Shaping a minibinder against a thioesterase

The surface that the binder covered was an exposed beta strand of the target, together with a neighboring helical patch and nearby loops. The target was a thioesterase superfamily protein from Verrucomicrobiota, possibly one domain of it, and the binder was a miniprotein of 79 residues. Every structure and effect described here was predicted, and none was measured.

Target sequence: MITATTSIRVRFAETDAMGVVYHANYLPWCEVARLELIESIGLNYRNINEQGYHLPVLEEYLHYKFPAKYDDIVEIKATIKERPAVRVKIEYEMRANGRVLVAGYTVHAFVDSRGMPVKPPKEIAKKLLDAYDADAGAEKK

Starting binder: GMKPEDLSKLEKYAKELAKVLGDVNKMPEDSKLVKDPSASFSIDENGEIDFKMKSLDTEKFIEILGLAMKIKDILKQNQ

Predicted structure:
Amino acid sequence: MITATTSIRVRFAETDAMGVVYHANYLPWCEVARLELIESIGLNYRNINEQGYHLPVLEEYLHYKFPAKYDDIVEIKATIKERPAVRVKIEYEMRANGRVLVAGYTVHAFVDSRGMPVKPPKEIAKKLLDAYDADAGAEKK
Amino acid sequence: GMKPEDLSKLEKYAKELAKVLGDVNKMPEDSKLVKDPSASFSIDENGEIDFKMKSLDTEKFIEILGLAMKIKDILKQNQ
């Protein structure tokens, strides 16, 4: 599997008058963690898009247990557990104050310039699968 | 026990939420990426929220969450 962890300090603008994070603000946090995950394996969204490929979100799921509050440090773990192909599922776990606040996933697909679902091009697929397979090989040991 | 104005707001928001959920579930997306668009939402007795959406329309996700939070706030105020 592929995993990366990012930390965000909750900003005042993300909270209500009681200092509690508005539920919609967790979506940008998923995006931040997703970008860090992709960069951690040597991929770059700009380069992917310049080649004529995109990764639209097809499905979103969030389970909200506890809110984050102003000035919390939220650790966000993004993970690809399932072998990526045309579709890529990314799971998220957001933690602060010793507990899980929010967990969920997004499902993406590689699409070409016509909007058609495609396997990622060979260079992109190699980086993605090499990173995925490297961790799977380590788990066997 | 619920105040008449809170009951009216609750009914309004519940109707709006049902409409947006229905729009997602009914609207055919002639897209090879998402063939059966759907949305589901629940709030349990502890106030935990589960939300899932299959759609290319991220703005609907935000709209549904906004309505859900308004409903939750009214229910919390009338515990």

The binder's second strand ran antiparallel to the target's, with binder residues 49, 51, 53 and 55 making backbone hydrogen bonds to target Tyr64, Leu62, Glu60 and Leu58. Its second helix reached target His23 and Leu27, while a loop lay over target Leu58, Val111, Met116 and Pro117. Each mutant carried one swap in the binder and was compared with the parent sequence, meaning the best design up to that point.

The first mutant changed Ser55 to Asn in the loop after the binder's pairing strand, where serine made a backbone hydrogen bond to target Leu58. The swap was predicted to destabilize the complex greatly, and no reliable binding arrangement emerged. Asparagine has the same backbone groups, so its larger side chain may have disturbed the turn.

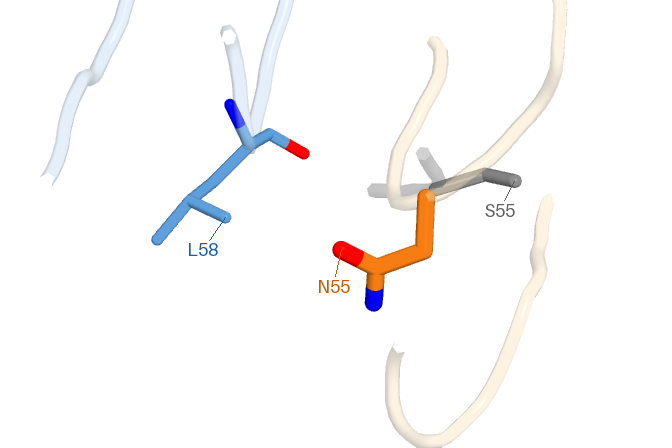
Ser55 to Asn near target Leu58, with the old side chain gray, the new one orange and target residues blue. Dashes in these pictures mark polar contacts in a single prediction; only those that persist from model to model count as bonds in the text.

Asp50 to Ser altered a binder strand residue that lay against target Tyr61 and His63 and hydrogen bonded to both. Predicted stability hardly moved. Serine only grazed target Tyr61, Leu62 and His63, suggesting that the aspartate's bonds contributed little overall.

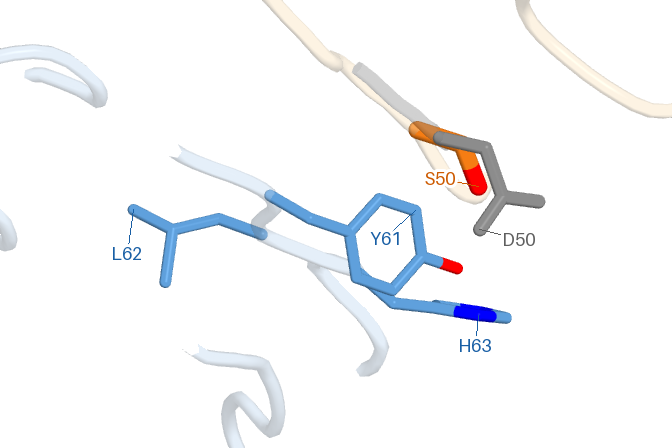
Asp50 to Ser beside target Tyr61, Leu62 and His63.

Next came Asp50 to Thr, again replacing the binder's partner for target Tyr61 and His63. This too was predicted to leave the complex about as stable. Threonine rested against Tyr61 without either hydrogen bond. Exposed polar groups can bond to water instead, which may explain the tolerance.

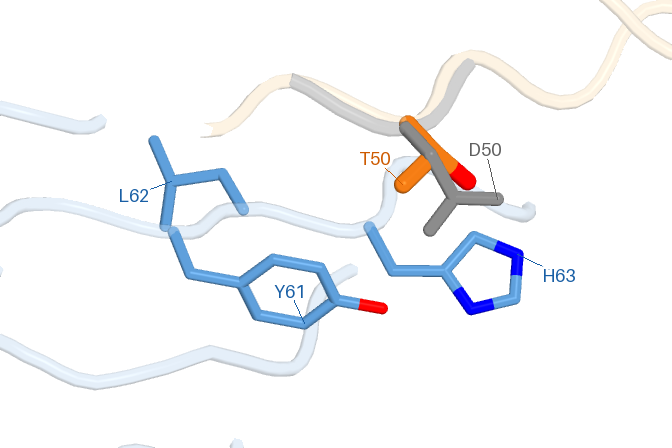
Asp50 to Thr with target Tyr61, Leu62 and His63.

In the binder's second helix, Thr58 to Ser removed a methyl group from a residue that just brushed target Glu60. The prediction showed no appreciable change. Serine kept no consistent contact with the target, but there had been little to lose.

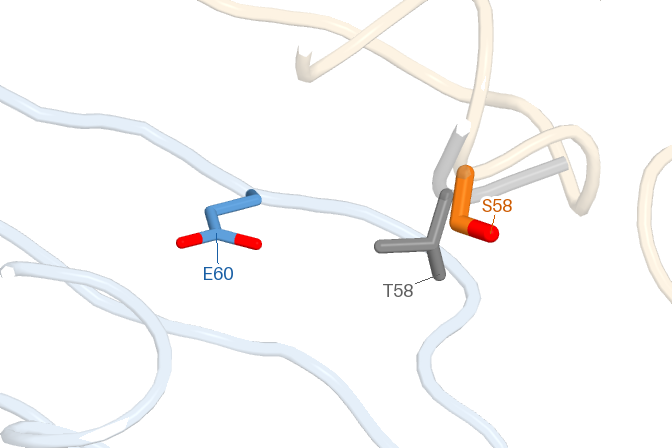
Thr58 to Ser near target Glu60.

Leu56 to Phe enlarged a binder loop residue in light contact with target Pro56, Val57 and Leu58. The ring was predicted to destabilize the complex, and the mutant could not be docked with confidence. A light contact need not mean spare room, and phenylalanine may have crowded the loop.

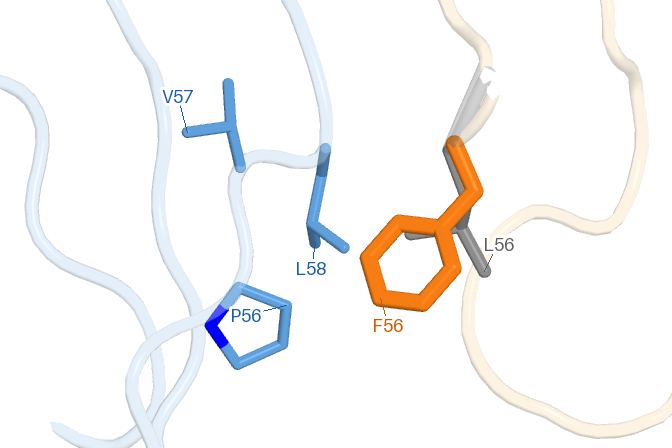
Leu56 to Phe beside target Pro56, Val57 and Leu58.

Met53 to Leu changed the binder strand residue whose backbone paired with target Glu60. This swap was predicted to stabilize the complex and was carried forward. The pairing persisted, while binder Ile62 gained a backbone hydrogen bond to target His23, and binder Met69 replaced Ile49 and Leu65 against target Tyr64. The shorter, less flexible leucine perhaps let the helix settle differently.

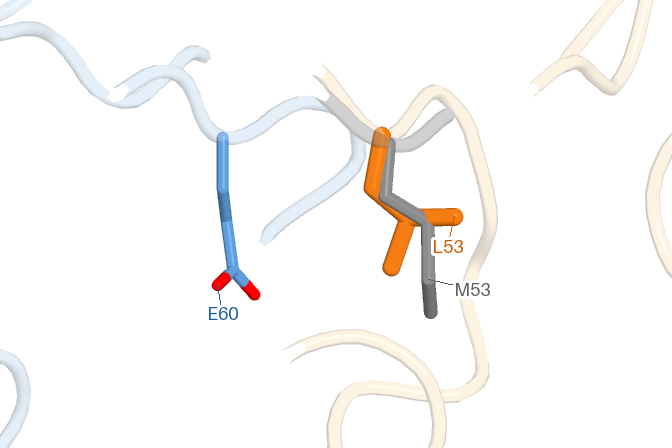
Met53 to Leu opposite target Glu60.

Binder Phe51 paired through its backbone with target Leu62, and the next mutant changed Phe51 to Trp. A large destabilization was predicted, with no trustworthy model of the bound state. The double ring was probably too bulky for the space beside the paired strands.

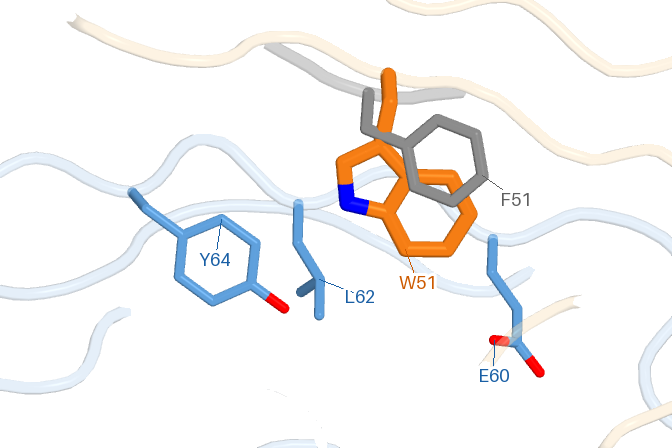
Phe51 to Trp near target Glu60, Leu62 and Tyr64.

Leu53 to Ile moved the side chain's branch point at the binder position paired with target Glu60. Isoleucine was predicted to destabilize the complex. The pairing survived, but binder Ile62 and Gly66 lost backbone bonds to target His23, and target Tyr64 returned from binder Met69 to Ile49 and Leu65. Because leucine outdid both methionine and its own isomer, its particular shape probably helped seat the helix.

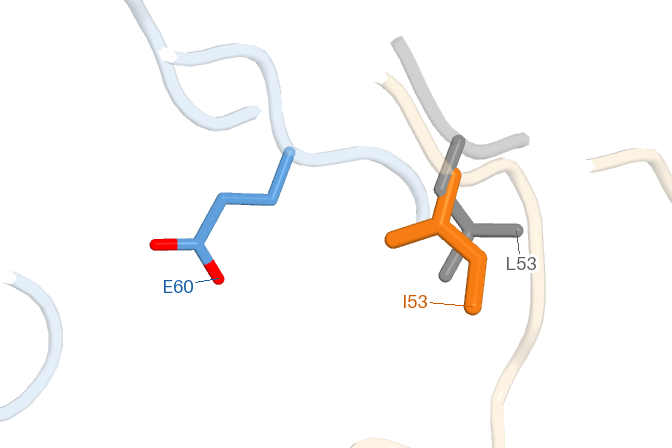
Leu53 to Ile opposite target Glu60.

Asp50 to Ser was revisited in the parent sequence containing Leu53, where the aspartate bonded to target Tyr61 and also touched target His63. Once more, predicted stability was essentially unchanged. Serine kept both a bond to Tyr61 and contact with its ring. The binder helix lost its backbone bonds to target His23 here too, so their loss alone could not explain the isoleucine result.

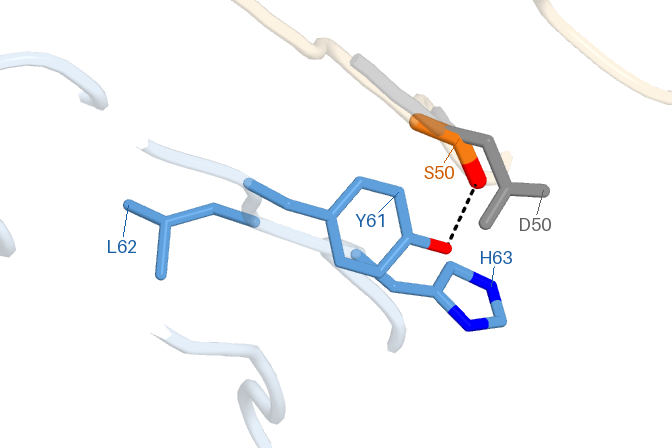
Asp50 to Ser in the Leu53 background, with target Tyr61, Leu62 and His63.

Phe51 to Ile put a branched aliphatic residue at the binder position paired with target Leu62. It was predicted to stabilize the complex greatly and entered the parent sequence. The backbone pairing held, binder Thr58 came against target Val57 and Glu60, and binder Glu48 against target His63. Binder Lys52 eased away from target Glu59, and binder Gly66 lost its bond to target His23. Isoleucine favors strands and is smaller than either aromatic tried here, so it may have steadied the strand and let the helix approach.

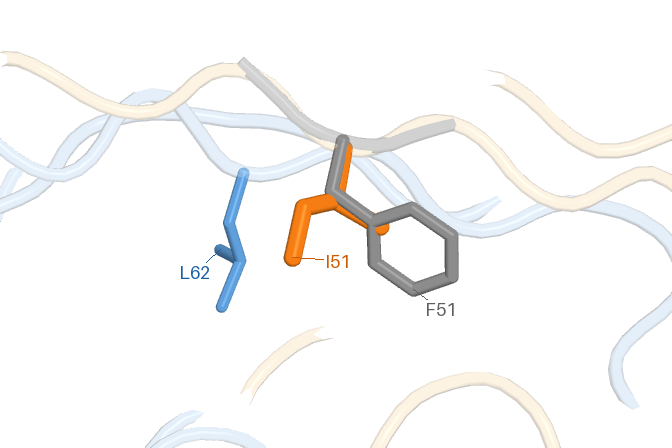
Phe51 to Ile opposite target Leu62.

Asp50 to Glu lengthened the binder's acidic side chain, which was now bonded to both target Tyr61 and His63. The complex was predicted to be neither more nor less stable. Glutamate touched both rings but bonded only to Tyr61, another sign that the bond to His63 was dispensable.

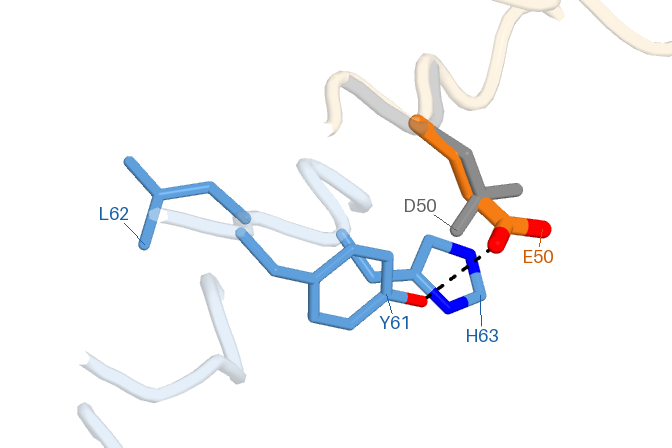
Asp50 to Glu beside target Tyr61, Leu62 and His63.

Ile49 to Val trimmed the binder residue whose backbone paired with target Tyr64. No real shift in stability was predicted. Valine kept the pairing and leaned against the tyrosine, while binder Ile62 traded its bond to target His23 for contact with target Leu27. Both side chains are hydrophobic and branch next to the backbone, so they probably served the strand equally.

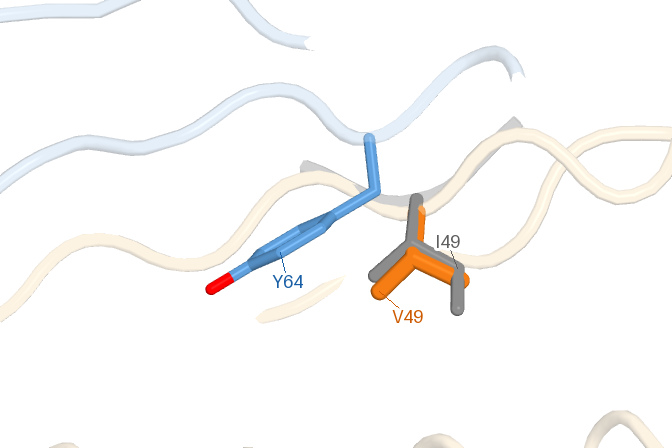
Ile49 to Val opposite target Tyr64.

Thr58 to Asp placed a charge on a binder helix residue that now sat against target Val57 and Glu60. The predicted destabilization was severe, leaving no credible bound arrangement. Since neutral serine had been tolerated in an earlier parent sequence, repulsion from Glu60 and the cost of burying a charge beside Val57 were likely causes.

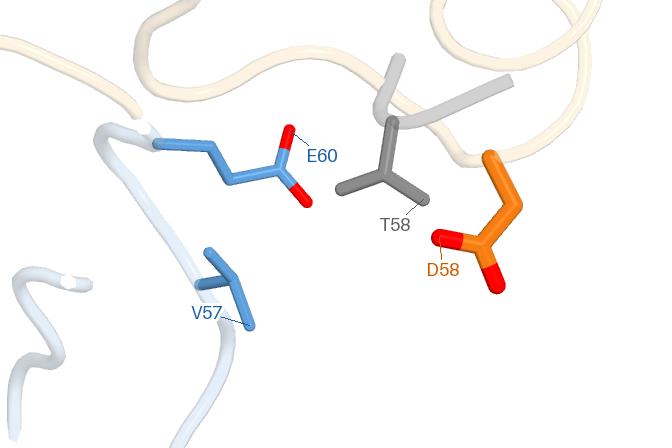
Thr58 to Asp laid onto the parent's pose, with target Val57 and Glu60.

Further along the binder helix, Leu65 to Phe replaced a side chain resting on target His23. The mutant was predicted to stabilize the complex and became the parent sequence. Phenylalanine reached target Tyr26 and Tyr64 as well as His23, although binder Met69 lost contact with that histidine. Its broad, flat ring probably filled this aromatic patch better than leucine had.

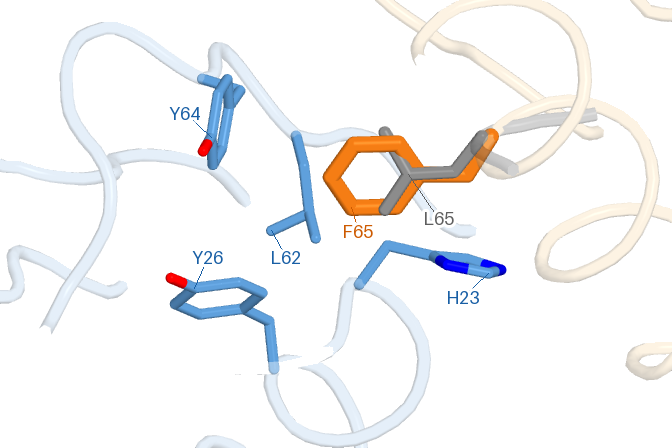
Leu65 to Phe among target His23, Tyr26, Leu62 and Tyr64.

Ile62 to Thr made a binder helix residue smaller and more polar where it touched target Ala24 and made a backbone hydrogen bond to target His23. Stability was predicted to stay much the same. Threonine preserved both interactions, which evidently did not need the larger hydrophobic side chain.

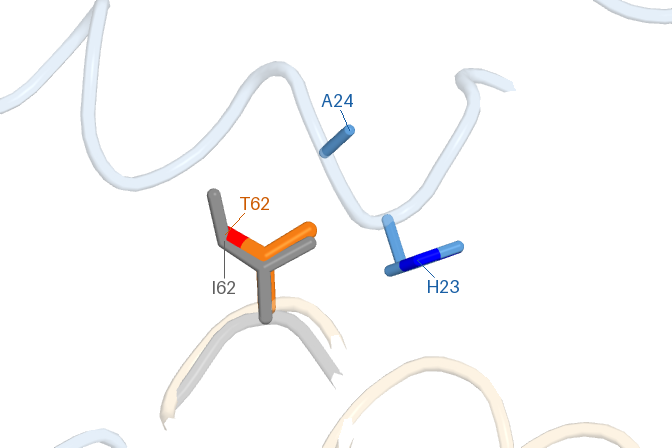
Ile62 to Thr beside target His23 and Ala24.

Phe65 to Tyr added a hydroxyl to the binder ring lying among target His23, Tyr26 and Tyr64. The addition was predicted to destabilize the complex. Tyrosine kept those neighbors and also reached target Ala24, but binder Ile62 lost its bond to His23 and binder Phe61 drew away from target Tyr61. The hydroxyl may have been buried without a partner or nudged the helix aside.

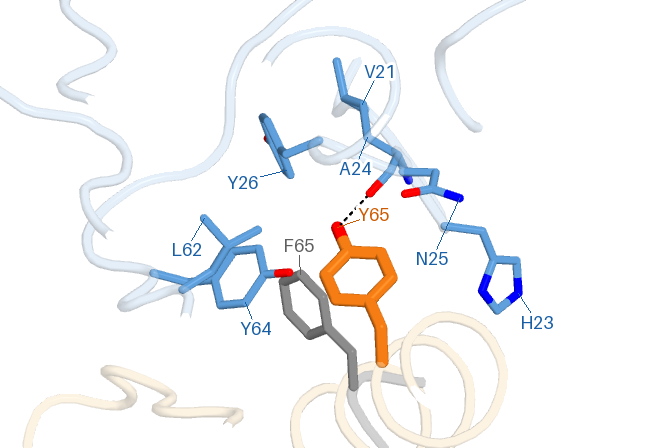
Phe65 to Tyr with nearby target residues, including His23, Ala24, Tyr26 and Tyr64.

Ile51 to Lys introduced a long, charged side chain at the binder position paired with target Leu62. By prediction, it strongly destabilized the complex, and the binder's placement became uncertain. Lysine probably gave up isoleucine's strand preference and compact fit while bringing a charge into hydrophobic surroundings.

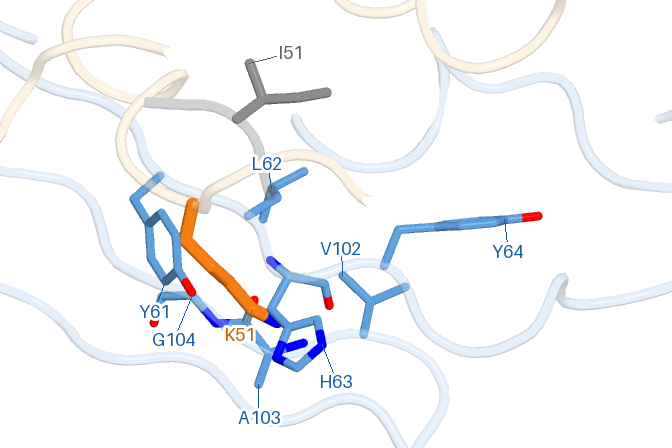
Ile51 to Lys laid onto the parent's pose, near target Tyr61, Leu62, His63 and Tyr64.

Asp73 to Asn neutralized a binder helix residue that had no lasting contact with the target. Its predicted effect was negligible. Asparagine also stayed clear of the target, so the charge here apparently mattered little.

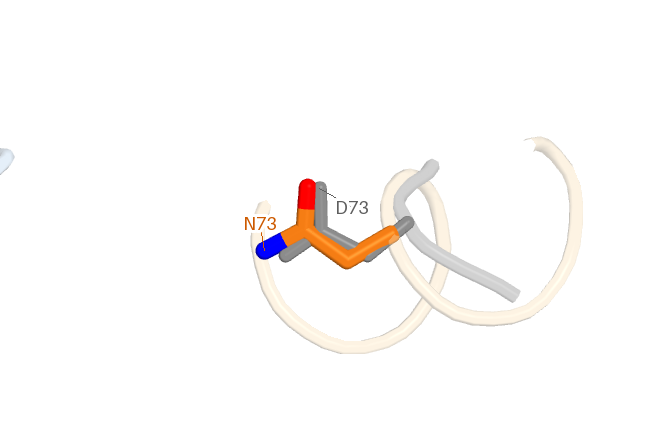
Asp73 to Asn, with no target residue close enough to be drawn.

Phe61 to Tyr modified the binder helix ring nestled against target Leu27, Glu60, Tyr61 and Leu62. This was predicted to destabilize the complex sharply, and no dependable binding geometry was found. The site, lined partly by leucines, probably offered neither room nor a suitable partner for a hydroxyl.

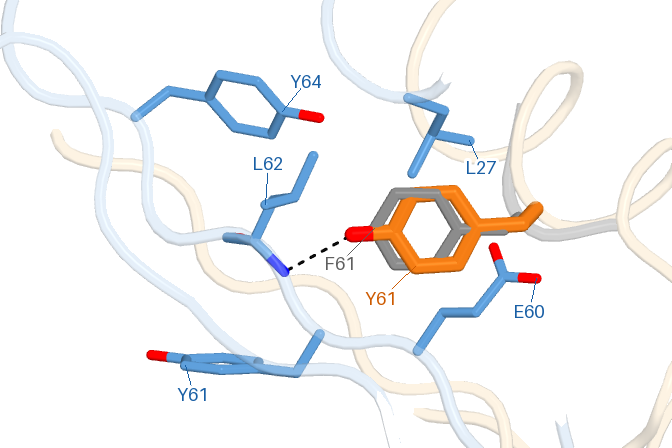
Phe61 to Tyr among target Leu27, Glu60, Tyr61, Leu62 and Tyr64.

The best design combined Met53 to Leu, Phe51 to Ile and Leu65 to Phe. It was predicted to form a far more stable complex than the starting binder, with a confidently modelled interface.

Final binder: GMKPEDLSKLEKYAKELAKVLGDVNKMPEDSKLVKDPSASFSIDENGEIDIKLKSLDTEKFIEIFGLAMKIKDILKQNQ

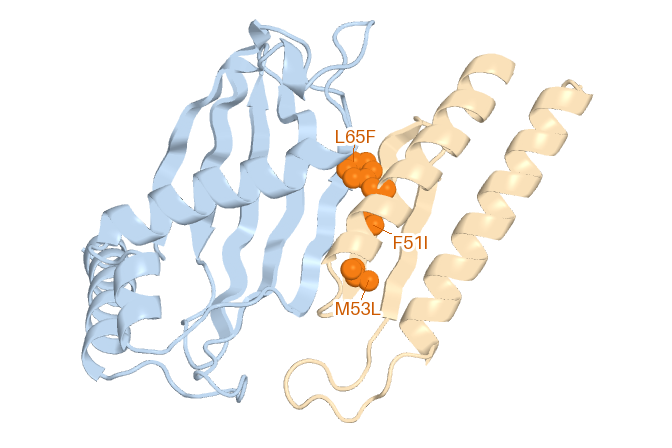
The final complex, with the target pale blue, the binder pale orange and the changed side chains as orange spheres.

For this target, the predictions favored a binder strand that paired with target Leu58, Glu60, Leu62 and Tyr64 and carried well-fitting aliphatic side chains: isoleucine at binder position 51, leucine at 53, and isoleucine or valine at 49. In the helix, they favored phenylalanine at 61, against target Leu27 and Leu62, and at 65, among target His23, Tyr26 and Tyr64. Small neutral residues suited binder positions 55 and 58, while 50, 62 and 73 accepted the polar alternatives tried.

The final model also retained the salt bridge from binder Lys52 to target Glu59, and the contacts of binder Lys32, Leu33 and Val34 around target Leu58 and Pro117, though no swap tested them. In the binder, the predictions argued against extra bulk at 55 and 56, aromatic rings or lysine at 51, isoleucine at 53, a negative charge at 58 beside target Glu60, and a hydroxyl on the ring at 61 or 65.